# Editing a minibinder against lactoylglutathione lyase

Target, lactoylglutathione lyase: MSETQGYVFNHTMLRIKDPEASNKFYQDVLGMSLVRKLDFEEWKFSLYFLAYLEEGEKVPSEEKANAAYTFGRQSVLELTHNWGTEKEDGAVYHDGNSDPRGFGHICVSVPDIKKACERFEKLGVEFQKKLGEGGMKNIAFIKDPDNYWIEIVQKDLM

Starting binder, 66 residues: SLKELLSAIAKALNAMQDELVKEIAEAKARVKAGINVEENKRRIKSLRRQLRRVQYTREDIVRAYV

This is the structural model for those sequences.
Amino acid sequence: MSETQGYVFNHTMLRIKDPEASNKFYQDVLGMSLVRKLDFEEWKFSLYFLAYLEEGEKVPSEEKANAAYTFGRQSVLELTHNWGTEKEDGAVYHDGNSDPRGFGHICVSVPDIKKACERFEKLGVEFQKKLGEGGMKNIAFIKDPDNYWIEIVQKDLM
Amino acid sequence: SLKELLSAIAKALNAMQDELVKEIAEAKARVKAGINVEENKRRIKSLRRQLRRVQYTREDIVRAYV
């Protein structure tokens, strides 16, 4: 117990085909904020770190402080873009939910799932499973631009 | 120096990617023109796997040395 005191689940990384589409989805549709961006120009890839900010939460701009903030907090999403994949036809990455299966999904908890899902439908977000469908009637699954699954839950209905 | 060797490796990987992108474009043009369609579809898949190996090699090198 004490040996793991101070451990945090810092982040999950997803490889993305098109950073314009993915950043728009996670920032505009899901309301996350970009907290750190790394461009490895010589190596032709970029990293985007996204998180939900609480009211009054400050993201440091100085490099060392920003790194400590980004890797010190909980619940960061890392998006990895290998330059050029956005110009390719069709899907680039496997989402883990077809044969062979692996990584399944990430989850976003929302305060009002009916309102969230109505908003997602109005925005044209693709659903893997709509609210009220199937056996798990109180959850939904939406898809991001790479067809990764995002579970949507409301904690007091689980 | 290690820094100079890494820079040379990055340049080589970038050149490999440029060539793979060109070969993919050529194979796609053949598919579109109806020339050896199934062979060129298989070639595109193989070239894309090679392109991914180049990209993952970059990730791995940065992780190991950065």

The binder lay across the site with two helices. Both met the target's W43, which sits in a helix beside E42, with F40, K44 and F45 on neighboring strands. Binder helix 2 continued past the target's strand residues R15 and N82 to a loop carrying the acidic E88 and D89.

All structures and binding outcomes described here came from computational prediction, and none was measured. Each variant was compared with its parent, the leading design at the time. Edits always refer to binder residues.

## A10→T/L51→I

A10, in helix 1, rested against target E42 and W43, while L51, in helix 2, only grazed target E88. The variant ranked better and became the parent.

T10 kept both neighbors and added a hydrogen bond to W43, and I51 made no lasting target contact. Binder S7 lost its bond to E42, and I9 and I61 left W43. The new bond may have helped, but its effect could not be separated from that of I51.

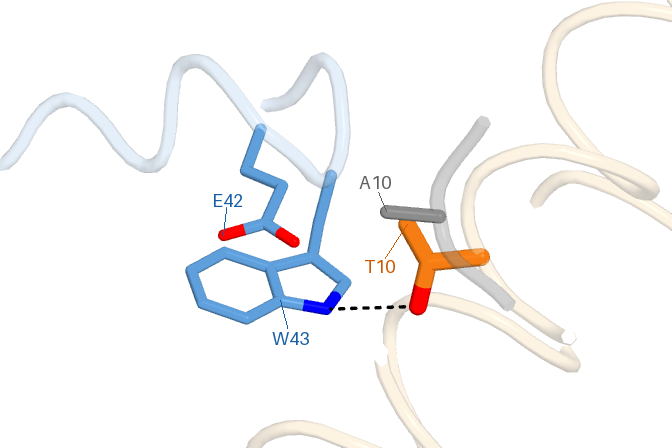
A10→T beside target E42 and W43, with the old side chain gray, the new one orange and target residues blue. Each close-up shows one of several predicted models, with close polar atoms joined by dashes; only those that persist from model to model count as bonds in the text.

## Q55→S/E59→G

In helix 2, Q55 leaned on target N82. E59 formed a salt bridge with target R15, hydrogen-bonded to N82 and touched F45. Predicted affinity was far lower, and the parent was kept.

The binder could not be placed reliably. Glycine removes the carboxylate and weakens helices, which plausibly mattered, though the shorter S55 may have contributed.

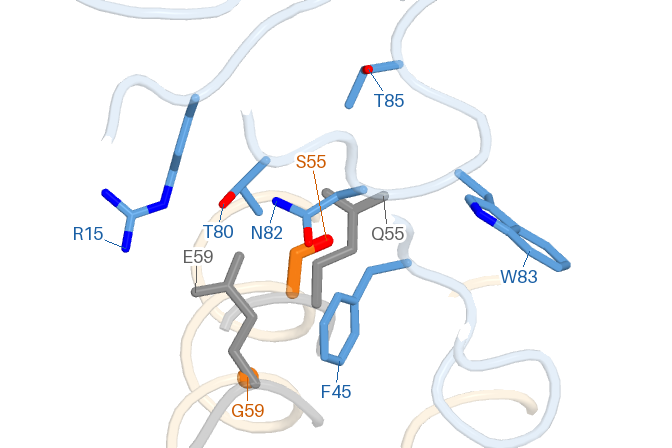
Q55→S/E59→G with target R15, F45 and N82.

## Y56→F/V66→I

Y56, in helix 2, lay against target R15, and the terminal V66 touched target W43. These edits were predicted to stabilize the complex, and both were carried forward.

F56 stayed against R15 and also reached target Y93, while I66 remained on W43. Dropping the hydroxyl may have let the ring settle between R15 and Y93, although neither edit was tested alone.

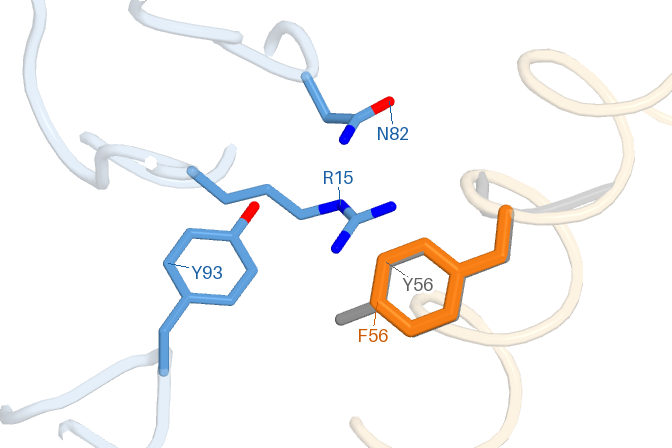
Y56→F among target R15, N82 and Y93.

## R58→G/I61→F

R58, in helix 2, hydrogen-bonded to the backbone of target W43 and lay along W43 and K44. Nearby I61 only brushed W43. The variant ranked far worse and was dropped.

F61 reached W43, but G58 hardly met the target, and binder T10 lost its hydrogen bond. Glycine probably cost both the arginine's grip and some helix stability. Binder R63 gained bonds to target E78 and T80 without rescuing the result.

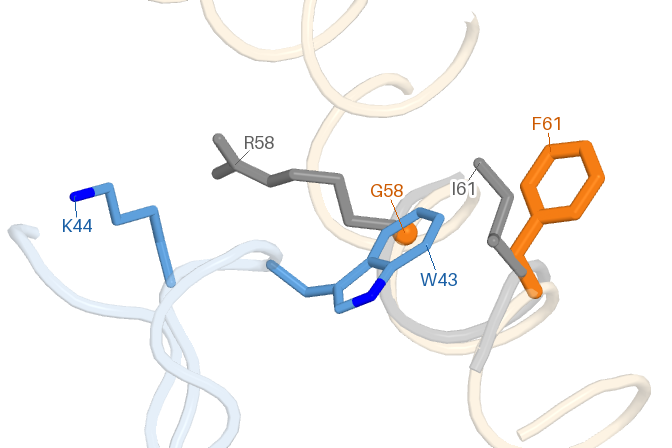
R58→G/I61→F beside target W43 and K44.

## N14→K/E59→M

N14, in helix 1, hydrogen-bonded to the backbone of target E42 and touched K44, while E59 bridged target R15 and N82. This pair was far inferior by the score and was discarded.

No dependable arrangement of the complex emerged. Methionine cannot form a salt bridge, and K14 would bring a positive charge toward target K44, so either edit could have been responsible.

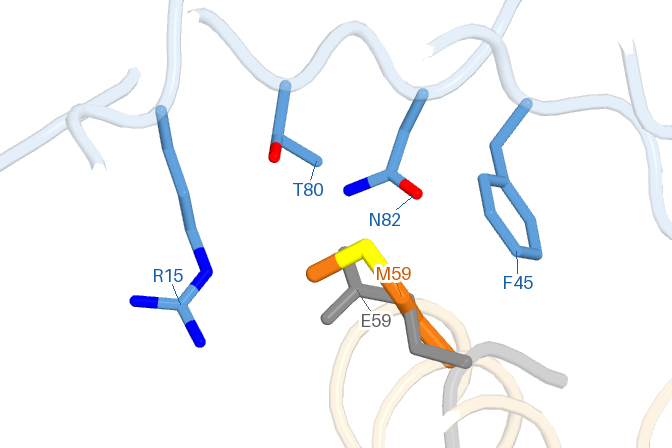
E59→M facing target R15, F45, T80 and N82.

## T10→A/Q17→A

T10 touched target E42 and hydrogen-bonded to W43. Q17, further along helix 1, by now only skimmed target W83. Predicted affinity was higher, so this variant became the parent.

A10 still fitted against E42 and W43, and A17 had no persistent target contact. Binder S7 regained its bond to E42 and I61 returned to W43, while I66 drifted off. The threonine's hydrogen bond was evidently dispensable. Alanine's preference for helices may have helped at either position.

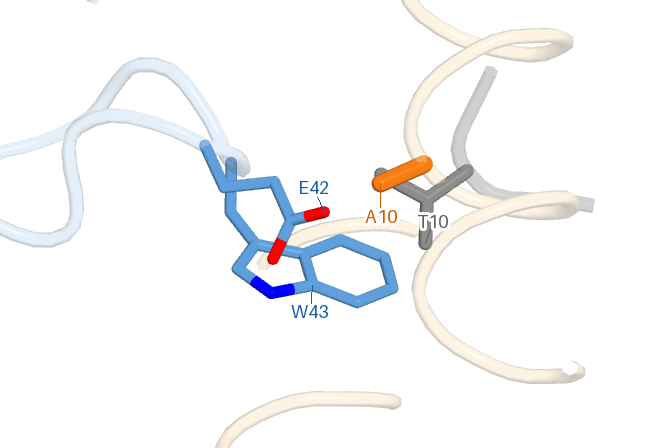
T10→A against target E42 and W43.

## E59→P/I66→M

E59 held target R15, N82 and F45, whereas I66 was only loosely near target F40 and W43. The edits were predicted to destabilize the complex and were not kept.

M66 reached W43, but P59 retained only the F45 contact, and binder R58 lost its backbone hydrogen bond. Proline likely disturbed helix 2 as well as removing the charge.

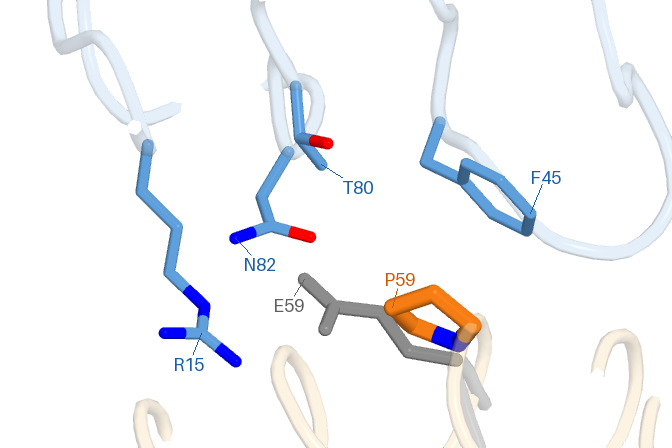
E59→P near target R15, F45 and N82.

## N14→W/R58→W

N14 and R58 hydrogen-bonded to the target backbone at E42 and W43, respectively, and both touched K44. The variant ranked far below the parent, which stayed in place.

W14 lay against K44 and W58 against W43, but neither backbone bond survived. Large rings seemed a poor substitute for polar groups that reach the exposed main chain.

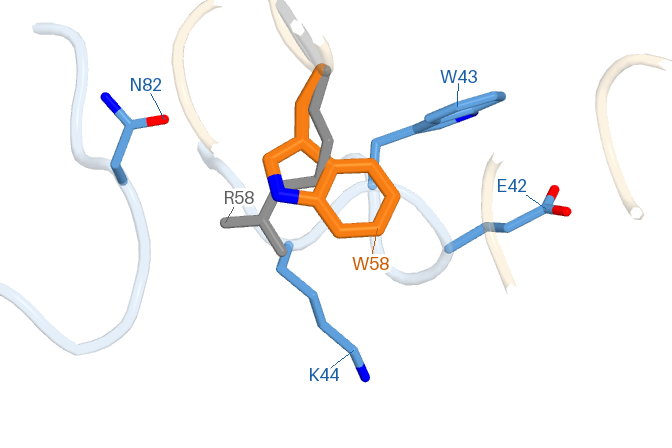
R58→W beside target E42, W43 and K44.

## R52→P/E59→M

Both helix 2 residues formed salt bridges, R52 with target E88 and E59 with target R15. Predicted affinity was much lower, and the variant was set aside.

P52 had no sustained target contact, and M59 touched target F45 and T80 without replacing the polar bonds. Binder F56 also left target Y93. The lost charge pairs and a mid-helix proline were the likely causes.

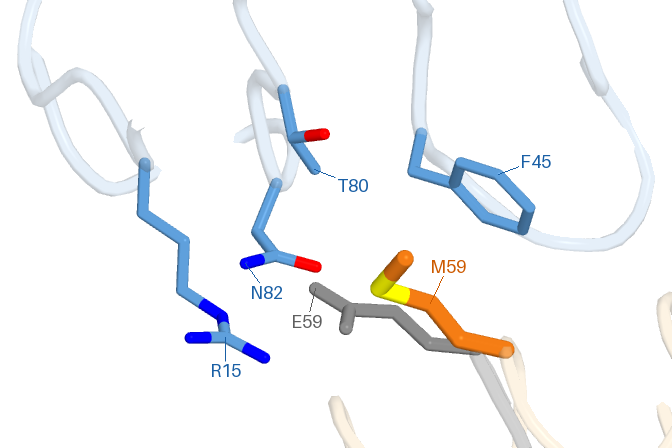
E59→M among target R15, F45, T80 and N82.

## S7→T/Q55→Y

S7, in helix 1, hydrogen-bonded to target E42, and Q55 sat against target N82. The variant was inferior by the score, leaving the parent unchanged.

T7 kept the bond, and Y55 extended from N82 to target G84 and T85. Other binder residues gained contacts too, so the contacts did not explain the decline.

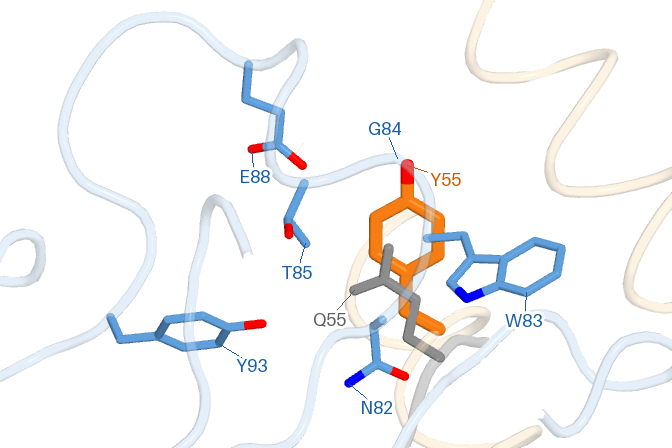
Q55→Y alongside target N82, G84 and T85.

## A10→M/Q55→A

A10 nestled against target E42 and W43, and Q55 against target N82. The pair ranked worse and was not adopted.

Both replacements kept those neighbors, but binder S7 lost its bond to E42. The longer methionine may have nudged helix 1 away, although shortening residue 55 could also have cost something.

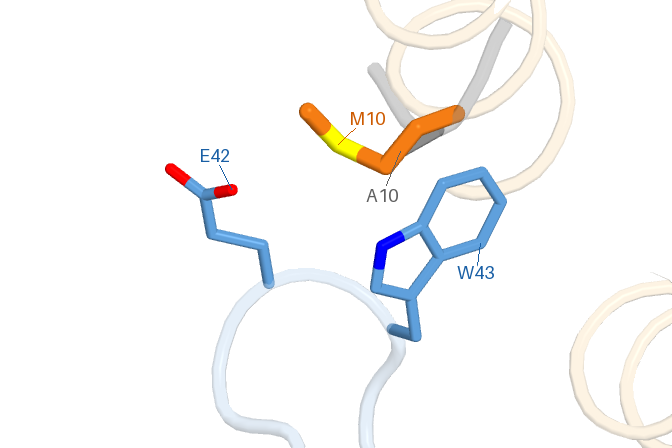
A10→M against target E42 and W43.

## A10→E/R52→K

A10 sat next to target E42 and W43, and R52 paired with target E88. These edits were predicted to destabilize the complex severely and went no further.

K52 preserved the salt bridge, and E10 touched the same residues as alanine. Binder S7 lost its bond to E42, and R48 its bond to the backbone of target D89. A carboxylate beside E42 was plausibly repelled, though the lysine's share was unknown.

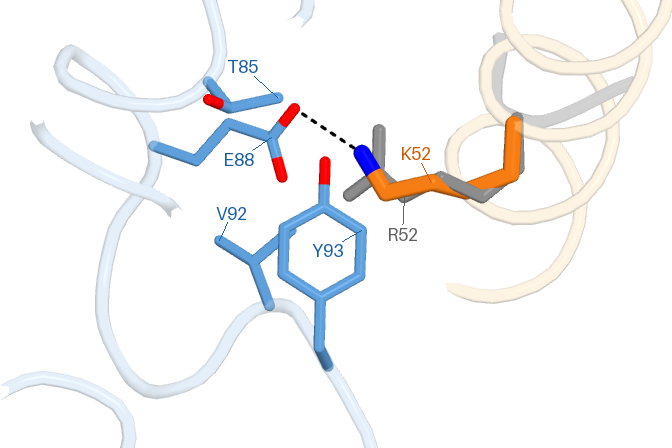
R52→K near target E88, V92 and Y93.

## R48→E/F56→Y

R48, in helix 2, formed a salt bridge with target E88 and hydrogen-bonded to the backbone of D89 and A91. F56 touched target R15 and Y93. Predicted affinity was lower, and the parent remained.

E48 lost those bonds and placed a negative charge near E88, while Y56 kept R15 but lost Y93. Repulsion, the restored hydroxyl or both could account for the result.

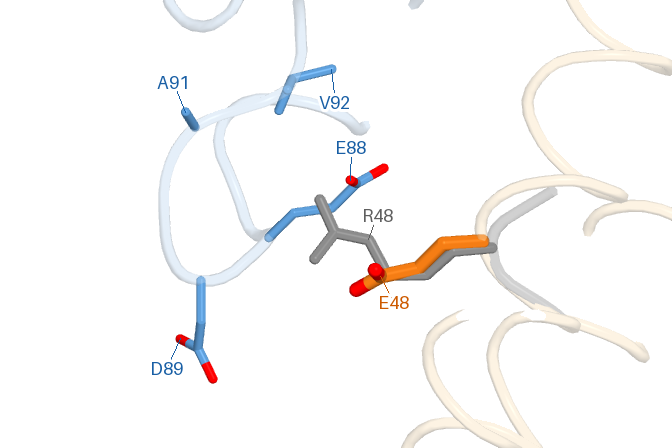
R48→E facing target E88, D89 and A91.

## S7→R/R58→L

S7 hydrogen-bonded to target E42, and R58 to the backbone of target W43. The variant ranked worse and was dropped.

R7 made a salt bridge with E42, although binder A10 no longer touched that residue. L58 stayed on W43 but lost the backbone bond and target K44. The new charge pair apparently did not make up for those losses.

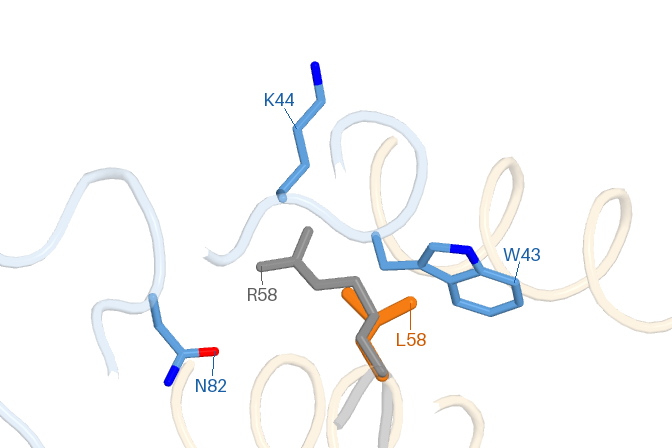
R58→L beside target W43 and K44.

## R58→L/E59→Y

These adjacent residues bonded to different parts of the target, R58 to the W43 backbone and E59 to R15 and N82. Their replacement was inferior by the score and was not retained.

L58 touched W43, and Y59 touched target F45 and T80, but the polar bonds were gone. Nonpolar contact again seemed insufficient here.

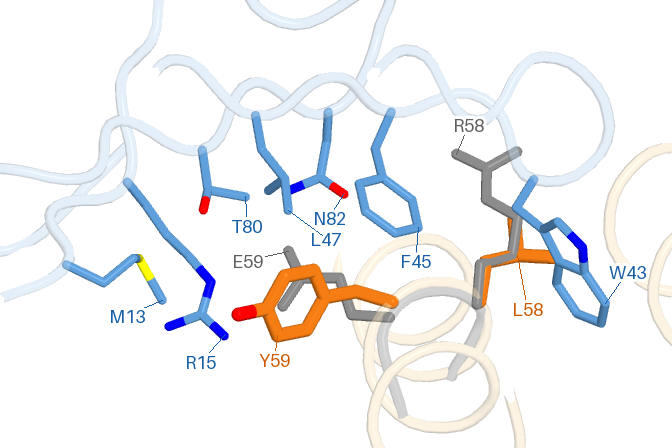
R58→L/E59→Y with target R15, W43, F45 and T80.

## K28→R/R58→Y

K28, in helix 1, formed a salt bridge with target D89, while R58 gripped target W43 and K44. Predicted affinity was far lower, so the parent stood.

R28 only skirted target K87, E88 and D89. Y58 covered W43, K44 and F45 but lacked the backbone hydrogen bond, and binder N14 and F56 lost contact with K44 and Y93, respectively. Either missing polar interaction could have driven the decline.

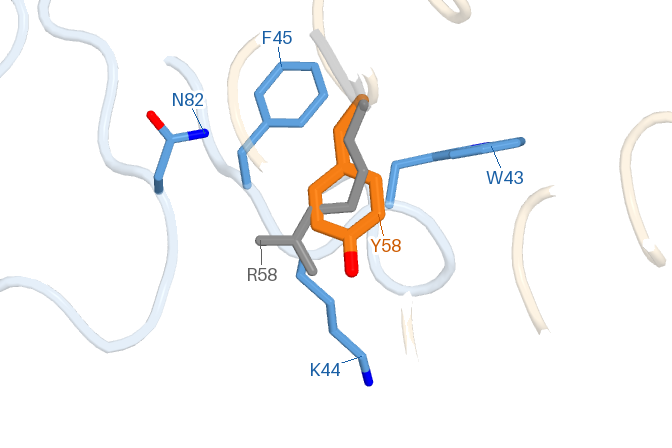
R58→Y against target W43, K44 and F45.

## Q55→Y/I61→R

Q55 rested on target N82, and I61 on target W43. The edits were predicted to destabilize the complex and were discarded.

Y55 again spread to target G84 and T85, and R61 stayed on W43. Binder F56 traded target R15 for N82, suggesting that the tyrosine may have displaced its neighbor, though R61 was not tested separately.

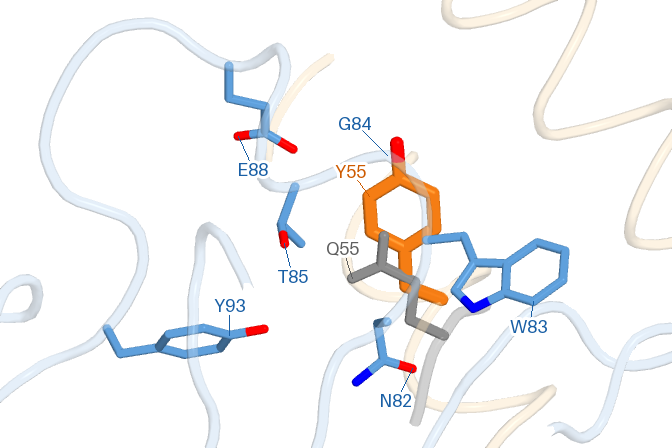
Q55→Y near target N82, G84 and T85.

## E59→D/I61→L

E59 engaged target R15, F45 and N82, and I61 touched target W43. This conservative pair ranked worse and was not kept.

Both replacements preserved their contacts, and binder D60 and R63 gained salt bridges with target R15 and E78, respectively. The contacts offered no explanation, although aspartate's shorter reach and weaker helix preference might have mattered.

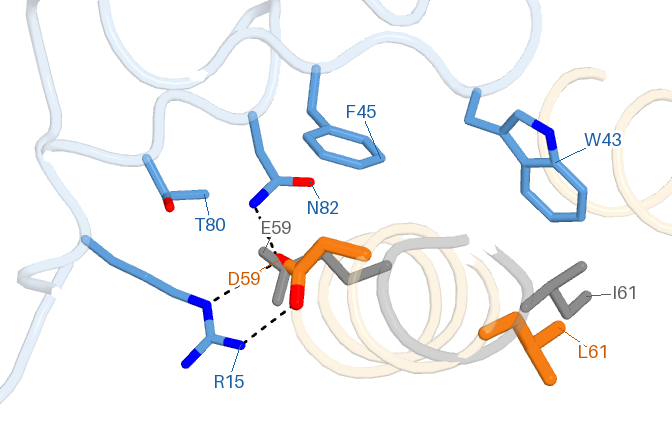
E59→D/I61→L with target R15, W43, F45 and N82.

## L6→V/R48→L

L6, in helix 1, touched target W43, and R48 bonded to target E88, D89 and A91. Predicted affinity was essentially unchanged, and the parent was retained.

V6 stayed on W43 and binder I66 joined it, while L48 only grazed E88. R48's bonds may therefore have been worth little, unless changes elsewhere offset their loss.

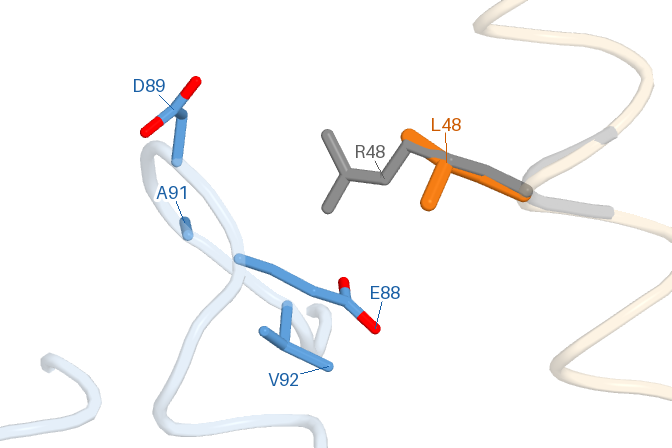
R48→L beside target E88, D89 and A91.

## The resulting design and what the target favors

The best design came from the T10→A/Q17→A variant and differed from the start by Q17→A/L51→I/Y56→F/V66→I. It ranked far better than the starting binder, with a confidently predicted interface.

Final binder: SLKELLSAIAKALNAMADELVKEIAEAKARVKAGINVEENKRRIKSLRRQIRRVQFTREDIVRAYI

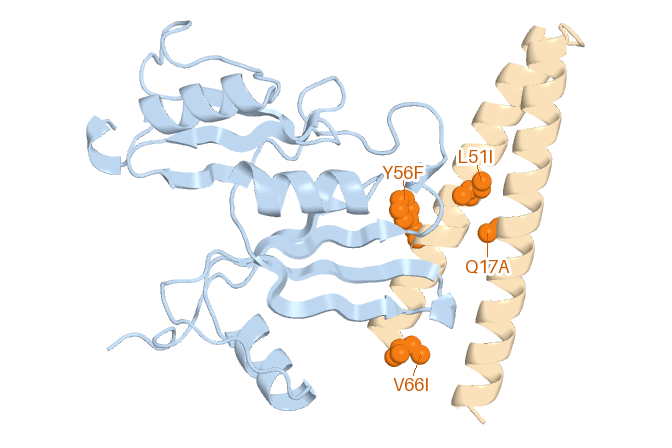
The final complex, with the target pale blue, the binder pale orange and side chains that differ from the start as orange spheres.

The predictions favored nonpolar side chains around target W43, supplied by binder L6, A10, I61 and V62, the last also reaching target F40 and F45. Position 10 suited a small residue: alanine and threonine both appeared in improved variants, whereas methionine and glutamate appeared in poorer ones.

The most consistent preferences were for binder R58, bonding to the W43 backbone, and E59, pairing with target R15 and N82. Every variant that replaced either ranked worse, although each also carried another edit. The predictions likewise supported keeping binder S7 and N14 as hydrogen-bond partners for target E42, Q55 against N82, and F56 against R15 and Y93.

Toward the target's acidic loop, the favored design kept K28, R48 and R52. Position 48 tolerated leucine in its variant, so avoiding a negative charge there may matter more than keeping a positive one.

The predictions argued against glycine or proline in helix 2, acids beside target E42 or E88, and hydrophobic bulk in place of polar bonds. Extra contacts alone were a poor guide, since binder R63 reached target E78 only in variants that ranked worse.